User: A lone tryptophan, on a strand among acidic and hydrophobic neighbours, marks this site on a bacterial lactoylglutathione lyase. The binder is an antibody Fv, numbered sequentially along each chain.

Target: MIDHVSIKVSDLEESRKFYEKAFESLDYKIDFGELGVFWAFDVKKGLFEIIQANKDEEVMPIHVAFRVNSKRLVDSFYRSAIEAGGKDNGKPEPCPEYTKTYYAGFVFDPDGHNIEVMMD

Starting antibody: VH: DVQLQESGPGLVKPSQSLSLTCSVTGYGVSNRRVWNWIRQFPGNKLEWMGYIDYHGRTAYNPSLKNRVSITRDTSKNQFFLKLNSVTAEDTARYYCTRMDGTALYWGQGTLVTVSA VL: DIVMTQSQKFMSTSVGDRVSITCKASQNVKTYLAWYQQKPGQSPKLLIYSADTRQTGVPDRFTGSGSGTDFTLTINNMKSEDLADYFCQQVRESPSTFGAGTKLELK

This is the structural model for those sequences.
């Protein structure tokens, strides 16, 4: 069981605004943080942390998928993330090549991290 | 409702160690949060000293030259500041703080005077 | 360390006025700037973070603006309960550092 995951971001305050908006429909809210250092979102089953990358640090994009329990939540996440300035990486649709009931949407965050929300 | 209360000796002699306690009620110090110490000098200047997080990891202001340590006792729901080798320049009001959501909560602060 | 300068130590104002308190950073801090209010005998209180984002419960007459090195806290329609010391803090580089404060007084 993953207790928490941390990703590096190039501009903490830009990413905070993106994730606050993108996560609104999932009710994933900032649980705590430290100004200028990091923000920890409560994603219900653990923490999703965004951490300010050092001045000379190159941010390497990674992939994180969040499991939800309805197609409505997948659709709402995708719409909110695009509205927050995320880049499309796959509109919400069935992904039967994964599992018969798999339904997912994909958005790149400001650093190119591939954020997926899915259900099955 | 979460409350923070600083306590400790109000007078410390030069070259000794300053030890302060932040007593927390309404929330556990081992629960998800970051716990800070901040001091305010005569003349109102504020200085961030360091924090301890819910994993027990610490970060300190480098200007304190490794004189500072922050620890916790989860059984007493307290966290602590220790500042070694104090001088008169360490005279200040010391606050403990925490963030909940984006809100920053402060204790009342405790005055520590460093004098012979 | 990044030096934060609040050039006005004291400011005189009247109820209903618009008041602007300035803060200058010795280096570019982007939008990594917080504002605090401290009333006499009280602890500081976070008003604004990320240069322009109001903390929950802070009245909308308080606004923050600026980026880089020059920042402003503006109080529209000044009220008597707004009499306090105001501090800026950069959180771009460790250690985070504060301005020396601006005391707001009635004329």
């Amino acid at each position: 069981m993953i207790d928490h995951v941390s990703i590096k971001v190039s501009d903490l305050e830009e990413s905070r605004k993106f994730y606050e908006k993108a996560f609104e429909s999932l009710d994933y809210k900032i649980d705590f943080g430290e100004l200028g250092v990091f923000w920890a979102f409560d994603v219900k089953k653990g923490l999703f942390e965004i951490i300010q990358a050092n001045k000379d640090e190159e941010v390497m994009p990674i992939h994180v998928a969040f499991r939800v329990n309805s197609k409505r939540l997948v659709d709402s996440f995708y719409r909110s993330a695009i509205e927050a300035g995320g880049k499309d990486n796959g509109k919400p649709e069935p992904c039967p090549e994964y599992t018969k009931t798999y339904y997912a949407g994909f958005v790149f965050d400001p650093d190119g991290h591939n954020i997926e929300v899915m259900m099955d | 409702d979460v409350q923070l209360q600083e306590s400790g000796p109000g007078l410390v002699k030069p070259s000794q160690s300053l030890s302060l306690t932040c007593s927390v009620t309404g929330y556990g110090v081992s629960n998800r949060r970051v716990w800070n110490w901040i001091r305010q000098f005569p003349g109102n200047k504020l200085e961030w000293m360091g924090y301890i997080d819910y994993h027990g990891r610490t970060a300190y202001n480098p200007s304190l030259k490794n004189r500072v340590s922050i620890t916790r006792d989860t059984s007493k729901n307290q966290f602590f500041l220790k500042l070694n080798s104090v001088t008169a320049e360490d005279t200040a009001r010391y606050y403990c703080t925490r963030m909940d959501g984006t809100a920053l909560y402060w204790g009342q602060g405790t005055l520590v005077t460093v004098s012979a | 360390d990044i030096v934060m300068t609040q050039s006005q130590k004291f400011m005189s104002t009247s109820v209903g006025d618009r008041v602007s308190i300035t803060c200058k950073a010795s280096q570019n801090v982007k939008t990594y700037l917080a504002w605090y209010q401290q009333k006499p005998g009280q602890s500081p209180k976070l008003l604004i973070y990320s240069a322009d984002t109001r903390q929950t419960g802070v009245p909308d007459r308080f606004t923050g603006s600026g980026s880089g090195t020059d920042f402003t806290l503006t109080i529209n329609n000044m009220k008597s309960e707004d009499l306090a010391d105001y501090f800026c803090q950069q959180v771009r580089e460790s250690p985070s550092t504060f301005g020396a404060g601006t005391k707001l007084e009635l004329k």

How do they meet?

Reply: All structures and outcomes here are computed, and none is measured. Heavy-chain M99 and T102 and light-chain Y49 gather around that tryptophan, the target's W39. The heavy chain covers the strand residues I30 to E34, while the light chain reaches the helix carrying E13. Each mutant is compared with the template, the best design so far.

User: What happens with heavy-chain R33Y plus light-chain S50E?

Reply: Predicted binding is far weaker, and the model cannot place the antibody reliably. In the template, R33 in CDR-H1 forms a salt bridge with the target's D31, and S50 in CDR-L2 hydrogen-bonds to its E13. Tyrosine removes a favorable charge and glutamate puts acid beside acid, so either could be responsible.

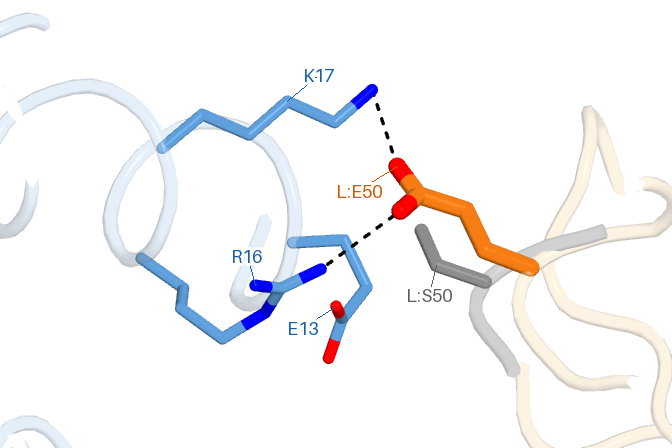
Light-chain S50E near the target's E13, R16 and K17, with the old side chain gray, the new one orange and target residues blue. In every panel, a dashed line is a polar contact in that particular model; the description keeps to bonds found in a majority of the models.

User: And heavy-chain G101E, in CDR-H3?

Reply: This mutant ranks far worse. G101 makes a backbone-to-backbone hydrogen bond with the target's D31, whereas the glutamate version has no dependable pose. Such a close approach probably leaves little room for a side chain, especially an acidic one.

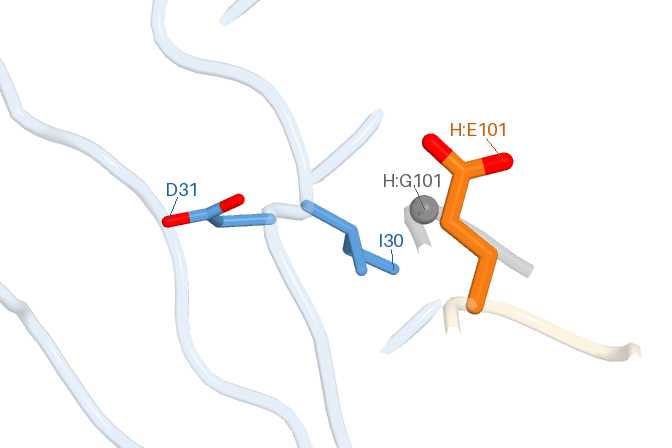
Heavy-chain G101E with the target's I30 and D31.

User: How about heavy-chain G101A with light-chain A34V?

Reply: The pair is expected to hurt. A101 keeps the backbone bond, and V34 in CDR-L1 rests against the target's L35, which alanine only grazes. Salt bridges appear elsewhere, but heavy-chain T102 loses the target's I30 and light-chain Y49 loses W39. That suggests a shifted fit, though neither swap is isolated.

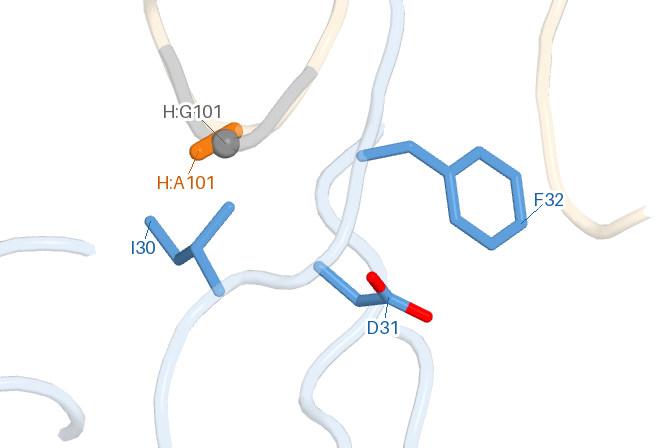
Heavy-chain G101A beside the target's I30, D31 and F32.

User: What about heavy-chain Y54E with light-chain Y49N?

Reply: Together they are predicted to be very harmful, leaving no trustworthy pose. Y54 in CDR-H2 lies against the target's F32 and L47, and the framework residue Y49 covers its R16, L35 and W39. Smaller polar side chains would plausibly cover these largely hydrophobic patches poorly, but the blame cannot be divided.

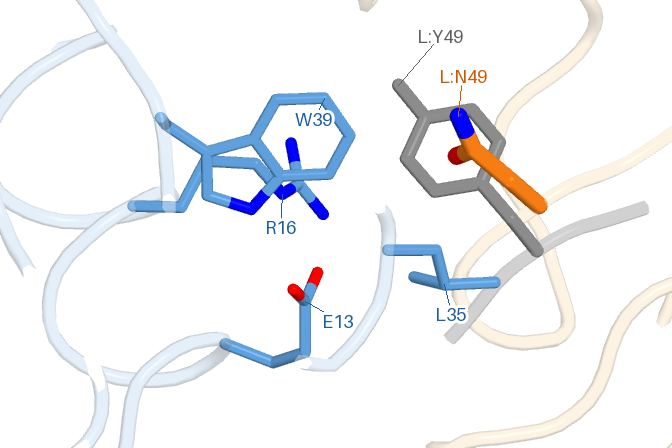
Light-chain Y49N among the target's E13, R16, L35 and W39.

User: What does heavy-chain R57E do?

Reply: It ranks better and becomes the template. Neither side chain at this CDR-H2 position touches the target consistently, so contacts do not explain the gain.

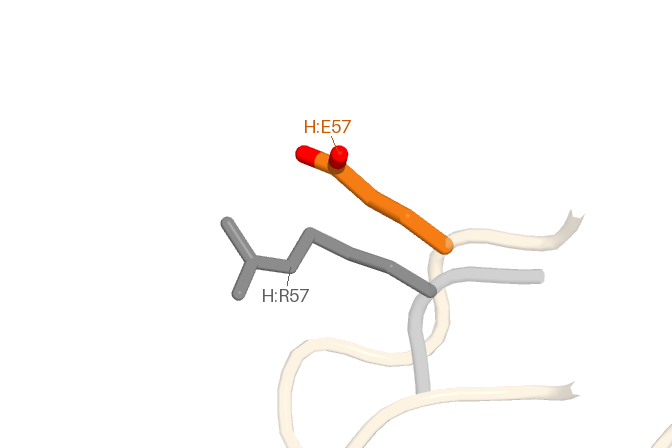
Heavy-chain R57E, with no target residue near enough to draw.

User: And heavy-chain S30N, in CDR-H1?

Reply: That swap is predicted to be harmless, but brings no clear gain and is not kept. Serine and asparagine are both small and polar, and neither has a lasting contact with the target.

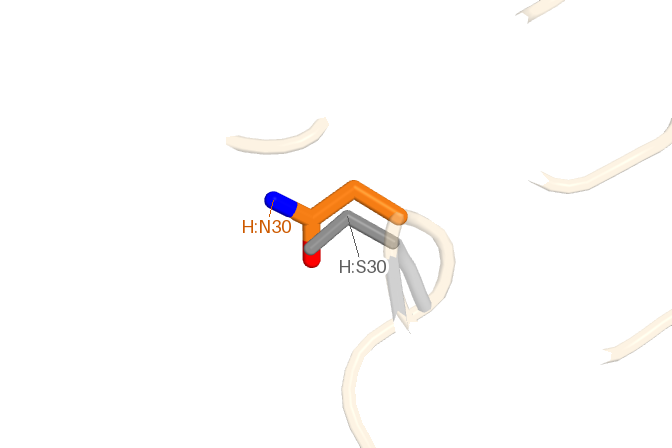
Heavy-chain S30N, with no target residue in drawing range.

User: How does heavy-chain Y51F fare?

Reply: The modelled interaction gets stronger, and F51 joins E57 in the template. Both rings at this CDR-H2 position lie against the target's E34. The tyrosine hydroxyl has no hydrogen bond to the target, so removing it may avoid burying an unsatisfied polar group.

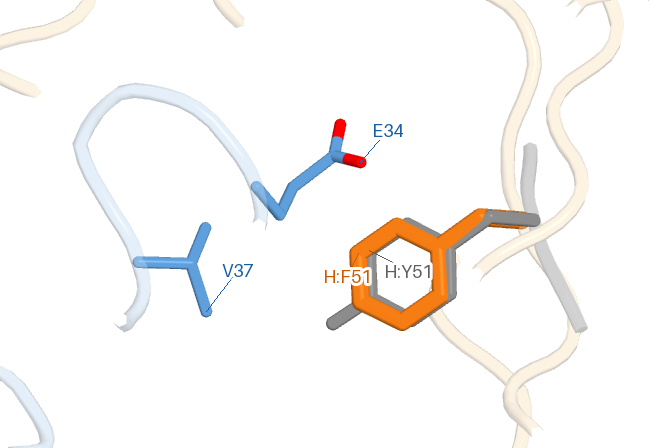
Heavy-chain Y51F beside the target's E34 and V37.

User: Suppose the heavy chain takes R33Y and G101N together?

Reply: The mutant ranks far worse. Y33 still touches the target's F32 but loses the salt bridge to D31. N101 keeps the backbone bond, adds a hydrogen bond to the target's I30 backbone, and presses against I30 and D31. Heavy-chain R32 picks up a bridge to D31, while heavy-chain M99 loses the target's G33. The new contacts apparently cannot make up for the original arrangement.

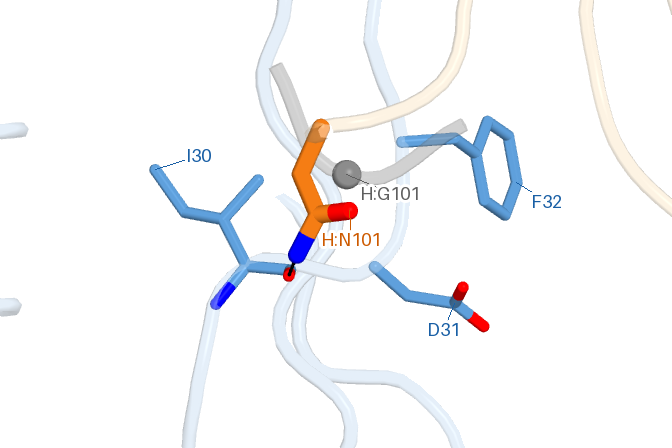
Heavy-chain G101N with the target's I30, D31 and F32.

User: What about light-chain V91T, in CDR-L3?

Reply: Predicted binding is about the same, so valine stays. It contacts L35 and G36 in a target loop, while threonine keeps only L35. Their similar branched shapes probably make the exchange tolerable.

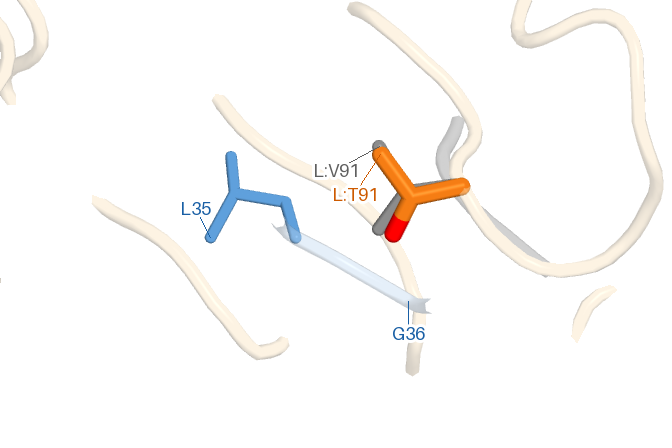
Light-chain V91T next to the target's L35 and G36.

User: And heavy-chain G101N by itself?

Reply: It is predicted to be harmful and is dropped. The backbone bond to the target's D31 survives, so the cost may lie in crowding or in losing glycine's backbone freedom. The drop is smaller than with R33Y alongside it, which suggests that R33 matters too.

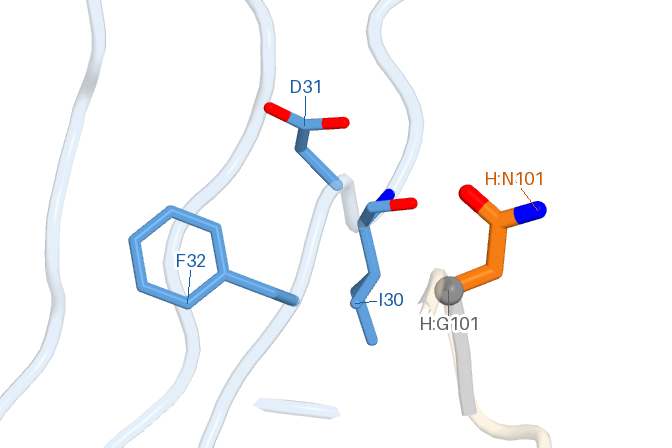
Heavy-chain G101N near the target's I30, D31 and F32.

User: What comes of heavy-chain N36H?

Reply: The modelled interaction gets much weaker. N36 in CDR-H1 hydrogen-bonds to the target's E34, but with histidine the model settles on no reliable arrangement. Histidine can also donate a hydrogen bond, so its bulk or geometry is the likelier problem.

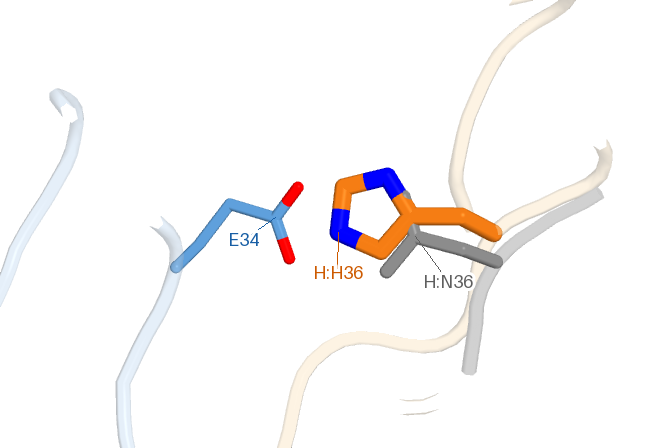
Heavy-chain N36H, laid onto the earlier design's pose, with the target's E34.

User: How about heavy-chain Y54R?

Reply: It ranks about level, and the template keeps tyrosine. In this template, Y54 touches the target's F32 and hydrogen-bonds to its E49. Arginine keeps F32, adds F38 and forms a salt bridge with E49. Both seem able to pair a broad packing surface with a donor for that acid.

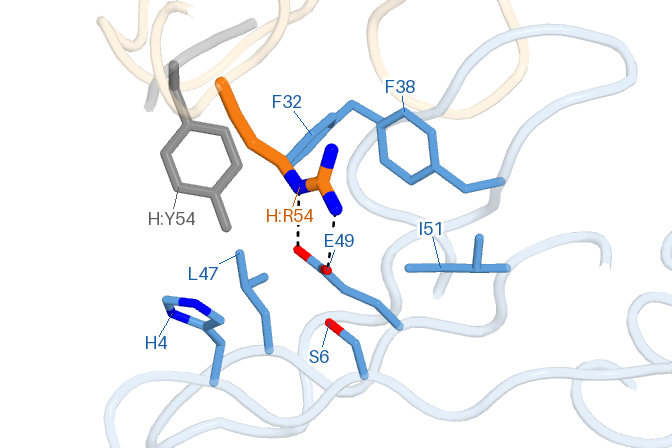
Heavy-chain Y54R among the target's H4, F32, F38, L47 and E49.

User: What about heavy-chain N31P with light-chain Y32F?

Reply: The pair is expected to help, and both enter the template. Heavy-chain position 31 makes no stable target contact before or after, though proline could stiffen CDR-H1. In CDR-L1, phenylalanine gives up tyrosine's hydrogen bonds to the target's D11 and the backbone of L12 and E13. It still rests on L12, E13 and G36, and adds Q52.

Nearby, light-chain D52 gains a salt bridge with the target's K17, and light-chain T53 a hydrogen bond to R16. Heavy-chain R32 and V34 come off the target's F32. The interface seems to resettle, but neither swap can be credited alone.

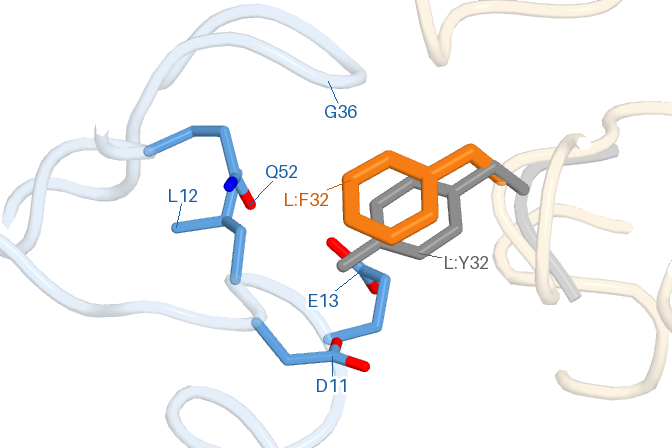
Light-chain Y32F with the target's D11, L12, E13, G36 and Q52.

User: And heavy-chain R32L?

Reply: Predicted binding is weaker, so arginine stays. In this template, R32 in CDR-H1 forms a salt bridge with the target's D3 and a hydrogen bond to H4. Leucine can make neither and only brushes the target's F32, which probably accounts for the loss.

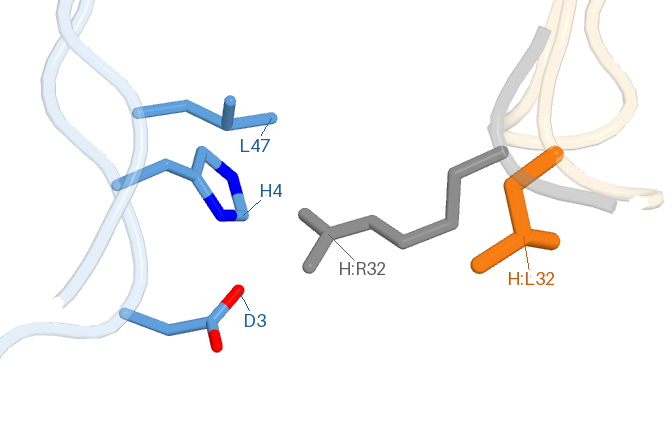
Heavy-chain R32L near the target's D3, H4 and L47.

User: Which design comes out best overall?

Reply: The one carrying heavy-chain N31P, Y51F and R57E with light-chain Y32F. It ranks far better than the start, and its interface is predicted with confidence.

Final antibody: VH: DVQLQESGPGLVKPSQSLSLTCSVTGYGVSPRRVWNWIRQFPGNKLEWMGFIDYHGETAYNPSLKNRVSITRDTSKNQFFLKLNSVTAEDTARYYCTRMDGTALYWGQGTLVTVSA VL: DIVMTQSQKFMSTSVGDRVSITCKASQNVKTFLAWYQQKPGQSPKLLIYSADTRQTGVPDRFTGSGSGTDFTLTINNMKSEDLADYFCQQVRESPSTFGAGTKLELK

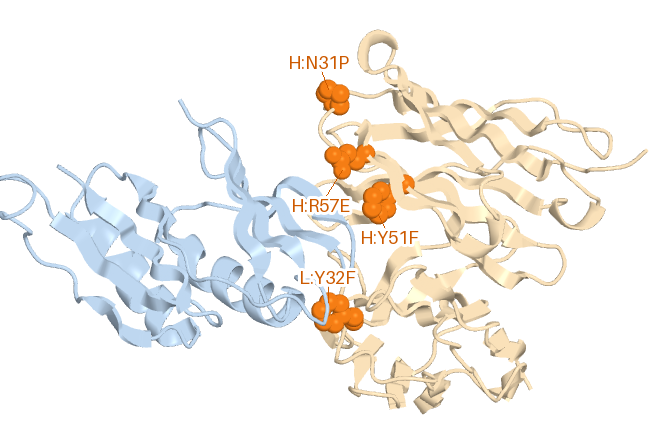
The final complex, with the target pale blue, the antibody pale orange and side chains that differ from the start as orange spheres.

User: So what does this target want from a binder?

Reply: The predictions favor well-fitted partners for its acids: heavy-chain R32 for D3, R33 for D31 and the compact N36 for E34. They favor glycine at heavy-chain 101, where the two backbones meet. Heavy-chain 54 accepts tyrosine or arginine between the target's F32 and E49.

Around the target's L35 and W39, the best model retains packing from heavy-chain M99 and T102 and light-chain Y49 and V91, though only V91 is varied alone, and threonine serves about as well there. Phenylalanine is preferred at heavy-chain 51 and, in company with heavy-chain P31, at light-chain 32. Light-chain S50, D52 and T53 supply polar partners for the target's helix, and glutamate is favored at heavy-chain 57 without direct contact.

The predictions argue against a side chain at heavy-chain 101, histidine at heavy-chain 36 and uncharged replacements for the CDR-H1 arginines. Heavy-chain Y54E and light-chain S50E and Y49N are also suspect, although each appears only in a pair.